# Tuning an antibody Fv against a Prosthecochloris MarR regulator

The starting design is an antibody Fv that sits against the helices of a MarR family transcriptional regulator from Prosthecochloris. All structures and binding outcomes here are computed predictions, and nothing has been measured.

Target sequence: MTRYTIEKHVIYRFEEALDTGVVFHAHRKKAMMISVFTCMVLSLLDDTPLSPGEISYRTGIESSEVENIIEILVREHYVQACCRSDNHEN

Starting Fv: VH: QVQLQQSGSEMARPGASVKLPCKASGDTFRLRNLHWVKQRHGHGPEWIGNILPGTGFTNYAEKFKNKVTLTVDRSSRTVYMHLSRLTSEDSAVYYCTRDGASGRIYYWGQGTSLTVSS VL: DILMTQTPLSLPVSLGDQASISCRSSQNLDDSPYYNDLEWYLQRPGQSPKLLIYKVSNRASGVPDRFSGSGSGTDFTLKISRVEAEDLGIYYCFQDGPGQSTFGGGTKLEIK

Numbering runs sequentially along each chain. In CDR-H1, heavy-chain R30 forms salt bridges with target E16 and D19, L31 rests on target C39 and M40, and R32 engages target S43 and D47. In CDR-H2, heavy-chain L52, T55 and F57 cover target M40 and R58 to G60. Light-chain P98 lies against target Y57 and R58.

Each step mutates the best design so far, called the template, and is compared with it.

## The rim of the interface and the heavy-chain loops

Step 1 is heavy-chain R104L + light-chain P33R. R104 sits near the like-charged target R58, and P33 grazes target E54. Predicted affinity is about the same, so the template stays. Neither new side chain holds a steady contact, and removing the apparent charge repulsion brings no visible benefit in this pair.

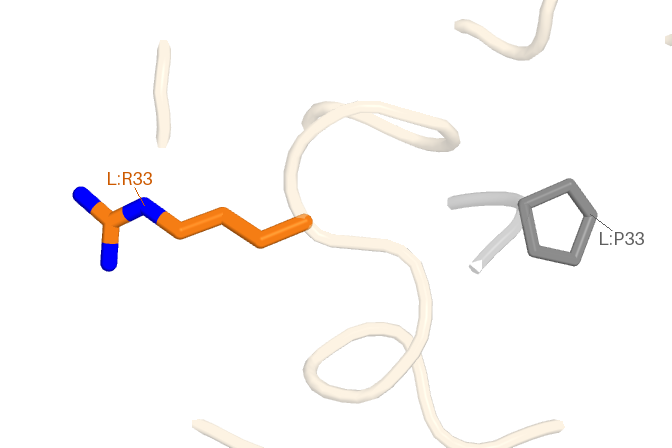
Light-chain P33R, with the old binder overlaid on the new pose, the old side chain gray and the new one orange; target residues, blue in these close-ups, are too distant to appear. The close-ups each come from a single predicted structure, whose polar contacts are dashed; some don't hold up in repeat predictions, and the text doesn't count them.

Step 2 tries heavy-chain F29M + light-chain S32D. F29 only brushes target E16, and S32 has no stable contact. The variant is far less likely to bind, by the model, which finds no reliable placement for it. The contacts do not explain this, though F29 may help hold CDR-H1 in shape.

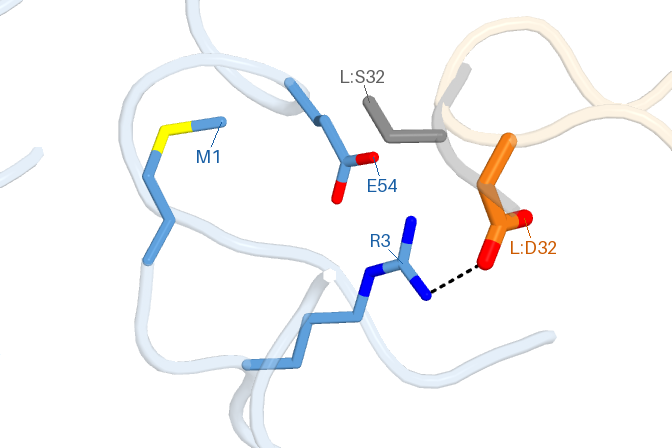
Light-chain S32D, shown with target M1, R3 and E54.

Step 3 combines heavy-chain R30E + F57W. R30 pairs with target E16 and D19 and touches V36, while F57 lies over target R58, T59 and G60. Predicted affinity is much lower, and again the model cannot settle on a binding mode. A glutamate facing acidic residues is a plausible cause, although the bulkier tryptophan could contribute.

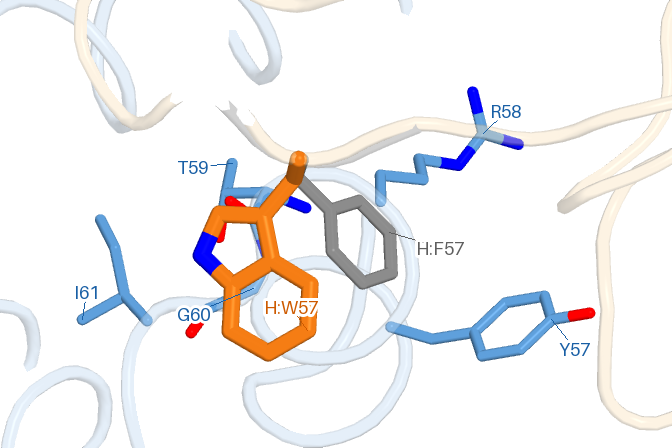
Heavy-chain F57W, overlaid on the earlier design's pose, with target Y57 through I61.

## Around target Y57 and M40

Step 4 is light-chain P33F + G99R. P33 skims target E54, and G99, in CDR-L3, skims target Y57. The modelled interaction gets much stronger, and this becomes the template.

F33 now packs against target M1, G53, E54 and Y57. R99 lies along target Y57 and hydrogen-bonds to its backbone, and heavy-chain R30 also picks up target F14. The larger side chains probably fill unused space around the tyrosine, though this step cannot divide the credit between them.

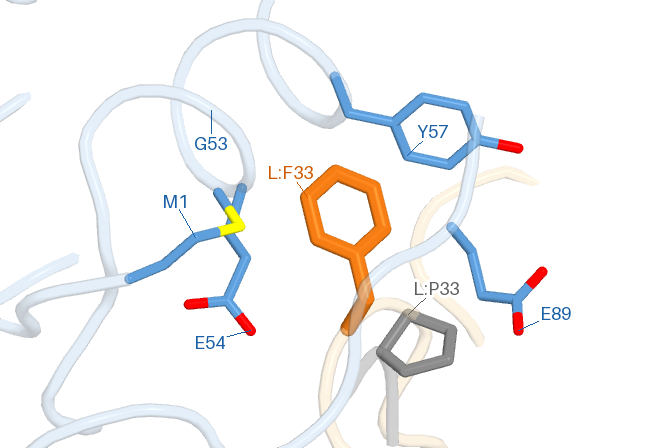
Light-chain P33F, shown with target M1, G53, E54 and Y57.

Step 5 moves to CDR-H2 with heavy-chain L52F + G54L. In the template, L52 rests on target M40 and T59, and G54 makes glancing contact with target F37 and M40. The variant is inferior by the score.

F52 keeps the same partners, and L54 reaches target V36, F37 and M40. However, heavy-chain R32 loses its bonds to target S43 and D47, with heavy-chain R104 pairing with D47 instead. The extra bulk may shift the loops enough to cost more than the added hydrophobic contact returns.

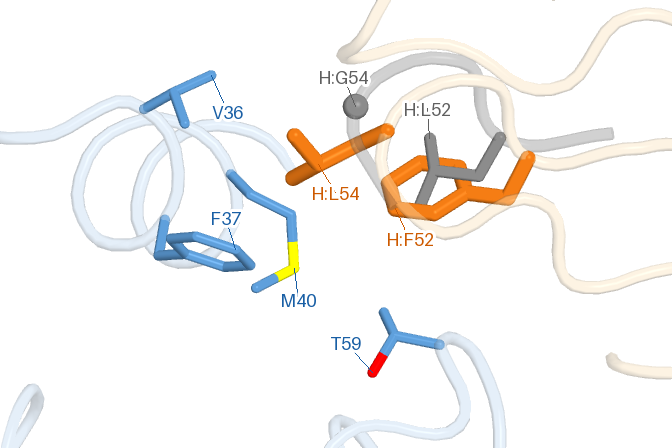
Heavy-chain L52F + G54L, shown with target V36, F37, M40 and T59.

In step 6, light-chain F33I + R99G replaces the ring lying on target M1, G53, E54 and Y57 and the arginine bonded to Y57. This is expected to be a much weaker binder. I33 only grazes target R3 and E54, G99 hardly reaches target Y57, and light-chain Y34 loses that tyrosine too. The loss of packing around Y57 is the likely reason.

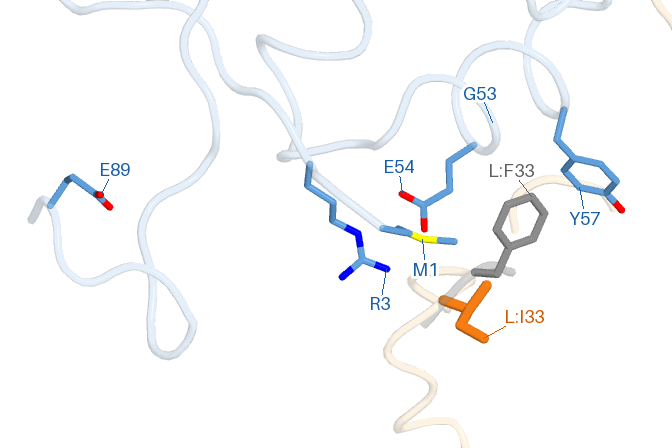
Light-chain F33I, shown with target M1, R3, G53, E54 and Y57.

Step 7 pairs heavy-chain R104Y + light-chain Y34T. R104 is near target R58, and Y34 leans on target Y57. Predicted affinity is lower. Y104 finds no lasting partner, and T34 just brushes target R58. Since replacing R104 was tolerated in step 1, losing the Y34 ring is the more natural suspect, but it is not tested alone.

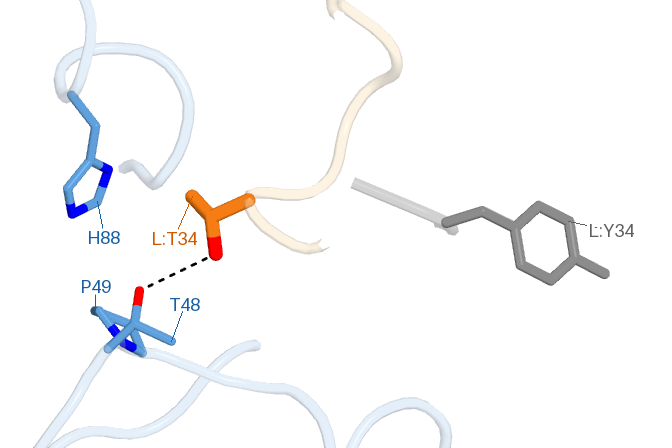
Light-chain Y34T, with the old binder overlaid on the new pose, near target T48, P49 and H88.

## CDR-H1, CDR-H2 and CDR-L1

Step 8 is heavy-chain R30L + light-chain F33P. R30 contacts target F14 and forms salt bridges with E16 and D19, while F33 covers target M1, G53, E54 and Y57. The modelled interaction is essentially unchanged, and the template is kept.

L30 packs against target F14, E16 and V36, and heavy-chain framework residue R77 takes up a salt bridge with E16, which may compensate. P33 makes only faint contact with target R3 and E54, so the phenylalanine looks less important than its contacts suggest.

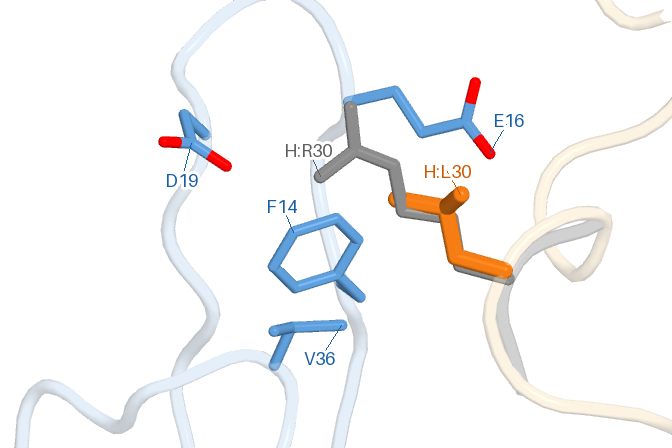
Heavy-chain R30L, shown with target F14, E16, D19 and V36.

Step 9 makes heavy-chain F57V + light-chain F33P, removing one ring from target R58, T59 and G60 and another from the patch beside target Y57. By the score, the variant is on a par with the template, which stays.

V57 retains only target T59, P33 hardly engages, and heavy-chain R77 touches target E16. F33 has now been reverted twice without a net cost. That points to light-chain R99 as the larger contributor in step 4, although both reversions come with another mutation.

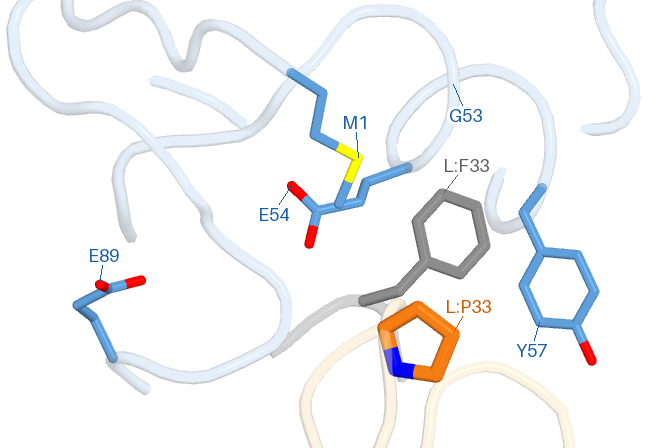
Light-chain F33P, shown with target M1, G53, E54 and Y57.

Step 10 tests heavy-chain R32K + L52G. R32 hydrogen-bonds to target S43 and pairs with D47, and L52 sits on target M40 and T59. The result is less likely to bind, by the model.

K32 keeps the salt bridge and bonds to the backbone of target S43. G52 loses contact altogether, heavy-chain F57 comes off target R58, and light-chain K55 loses a hydrogen bond to target D47. With the charge at position 32 preserved, the gap left by the leucine seems the likelier problem.

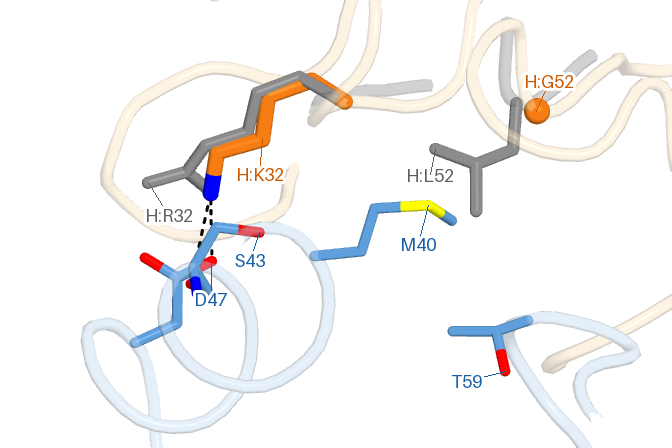
Heavy-chain R32K + L52G, shown with target M40, S43, D47 and T59.

Step 11 is light-chain S32G + Y35R. In the template, the S32 backbone hydrogen-bonds to target R3, and Y35 only grazes target R58. Predicted affinity is higher, and both mutations join the template.

G32 keeps the backbone bond. R35 packs against target R3 and hydrogen-bonds to the backbone of P49, while heavy-chain R32 gains a bond to the backbone of target S43. R35 is close to the positive target R3 and R58, so its new contacts may outweigh some repulsion. Glycine could also help by letting the loop adjust.

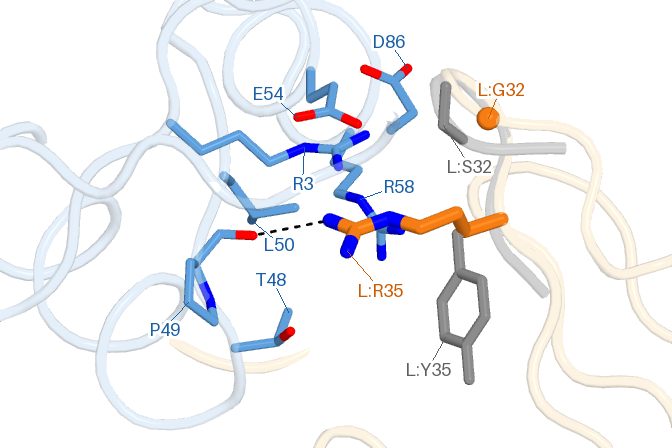
Light-chain S32G + Y35R, shown with target R3, P49, E54 and R58.

## The CDR3 loops

Step 12 introduces heavy-chain G100F + light-chain R99L. G100 brushes target D47, and R99 both packs against target Y57 and bonds to its backbone. The modelled interaction gets far weaker. L99 still touches the tyrosine but cannot supply the side-chain hydrogen bond, and F100 gains no steady contact. Hydrophobic contact alone may be insufficient at position 99, or the phenylalanine may distort CDR-H3.

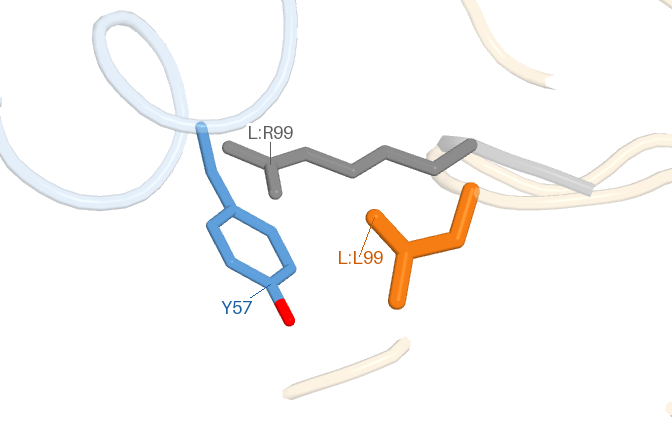
Light-chain R99L, shown with target Y57.

Step 13 is heavy-chain S102D + light-chain R99H. The S102 backbone hydrogen-bonds to target D47, and R99 holds target Y57 as before. The variant is markedly inferior by the score.

H99 packs against target Y57 and bonds to both its backbone and side chain, so a hydrogen bond here does not guarantee a good result. D102 loses target D47, plausibly through repulsion between the acids, and light-chain R35 loses target P49. Arginine's reach or charge may also matter.

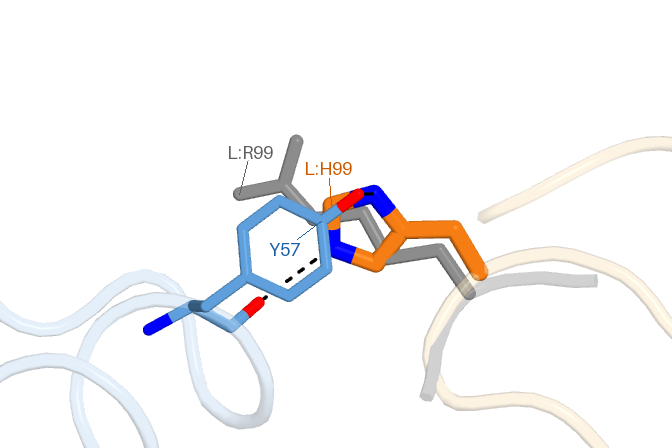
Light-chain R99H, shown with target Y57.

## The target M40 patch and its flanks

Step 14 makes heavy-chain L52I + G54E, where L52 contacts target M40 and T59 and G54 lies lightly against target F37 and M40. This is expected to be a weaker binder.

I52 keeps the leucine's partners, and E54 on the heavy chain touches target V36. Heavy-chain R30 trades its salt bridge with target E16 for a backbone bond, and heavy-chain R32 loses the backbone of target S43. As in step 5, a side chain at position 54 accompanies a rearranged CDR-H1, suggesting that glycine fits best.

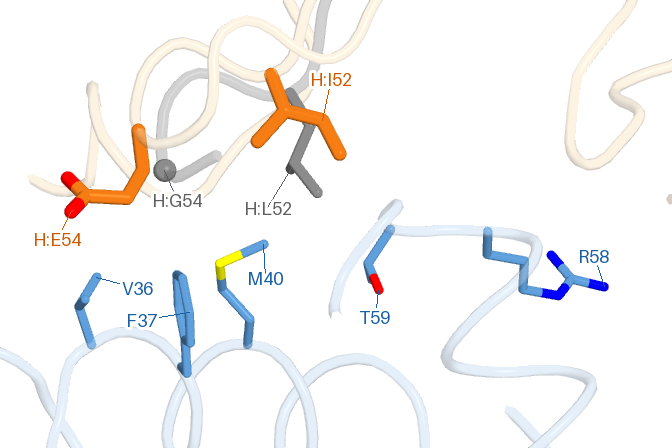
Heavy-chain L52I + G54E, shown with target V36, F37, M40 and T59.

Step 15 combines heavy-chain L52P + light-chain R35Q. L52 covers target M40 and T59, while R35 contacts target R3 and the P49 backbone. Predicted affinity is far lower.

P52 scarcely reaches the leucine's partners, and Q35 bonds to target E54 instead of P49. Light-chain G32 also loses target R3, and heavy-chain F57 loses target R58. Both chains probably lose grip, with nothing evident gained from removing the positive charge.

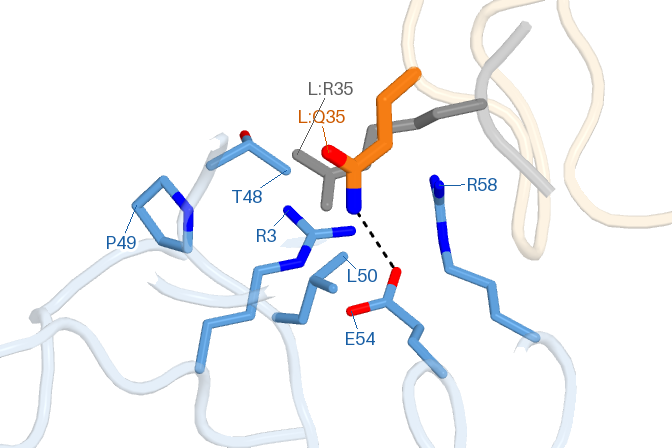
Light-chain R35Q, shown with target R3, P49, E54 and R58.

Step 16 is heavy-chain R32Y + L52G, replacing the partner of target S43 and D47 and the leucine on target M40 and T59. By the model, the variant is much less likely to bind.

Y32 merely rests against target S43, G52 makes no stable contact, and heavy-chain T55 and F57 lose some packing. Step 10 combined the same glycine with lysine and fell less far, on an earlier template. The comparison suggests that a positive charge facing target D47 matters.

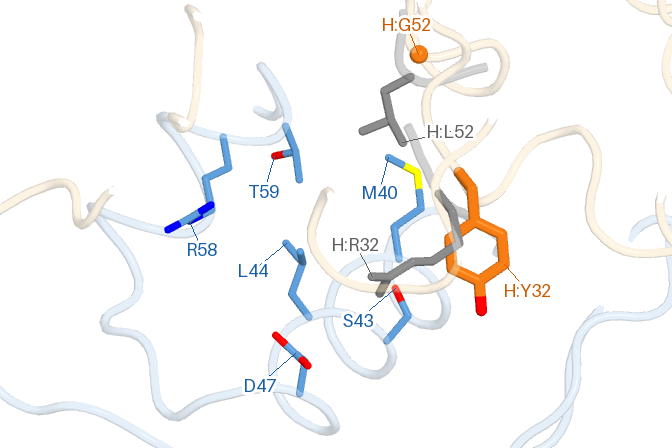
Heavy-chain R32Y + L52G, shown with target M40, S43, D47 and T59.

Step 17 tries heavy-chain R30N + G103V. R30 packs against target F14, E16 and V36 and pairs with E16 and D19, whereas G103 has no steady contact. The modelled interaction gets much weaker.

N30 hydrogen-bonds to target E16 and touches V36, but the salt bridges and F14 contact are gone. V103 touches nothing consistently. Because leucine was tolerated at position 30, lost charge is unlikely to be the whole explanation. Lost packing on target F14 or a stiffer CDR-H3 could contribute.

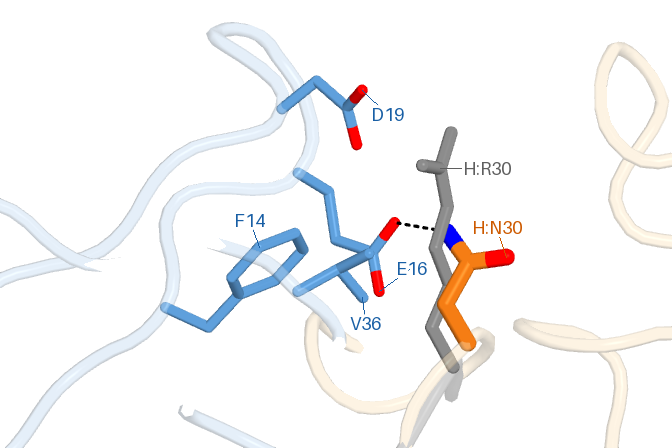
Heavy-chain R30N, shown with target F14, E16, D19 and V36.

## What the target wants from a binder

The best design is the template from step 11, carrying light-chain S32G + P33F + Y35R + G99R with the heavy chain unchanged. Its interface is confidently modelled, and its predicted affinity is far higher than that of the starting design.

Final Fv: VH: QVQLQQSGSEMARPGASVKLPCKASGDTFRLRNLHWVKQRHGHGPEWIGNILPGTGFTNYAEKFKNKVTLTVDRSSRTVYMHLSRLTSEDSAVYYCTRDGASGRIYYWGQGTSLTVSS VL: DILMTQTPLSLPVSLGDQASISCRSSQNLDDGFYRNDLEWYLQRPGQSPKLLIYKVSNRASGVPDRFSGSGSGTDFTLKISRVEAEDLGIYYCFQDGPRQSTFGGGTKLEIK

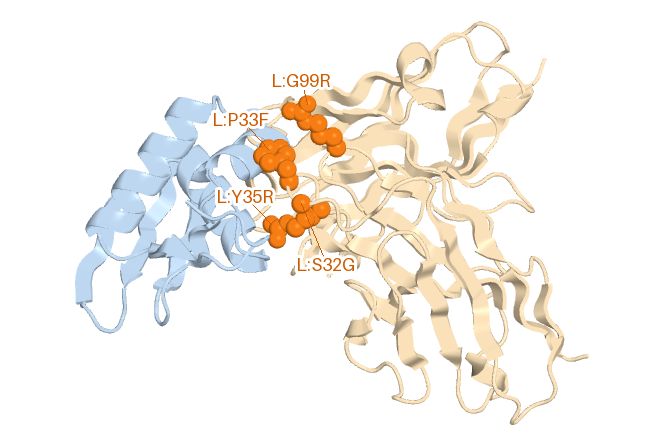
The final complex, with the target pale blue, the binder pale orange and the side chains that differ from the start as orange spheres.

Every step changes two positions, so preferences for single residues remain inferences. On the light chain, the predictions favor arginine at 99, lying along target Y57 and bonding to its backbone, with the Y34 ring alongside. They also favor G32 together with R35, which reaches target R3 and P49 despite the nearby positive charges. Position 33 is more forgiving, accepting phenylalanine or proline.

On the heavy chain, they favor a positive residue at 32 facing target D47, leucine at 52 on target M40 and T59, and glycine at 54. Position 30 appears to want a side chain that can pack against target F14, either arginine or leucine, while position 57 tolerates valine.

The predictions argue against acids facing target E16, D19 or D47, against replacing heavy-chain L52 or light-chain R99, and against adding bulk at heavy-chain glycines 54, 100 and 103.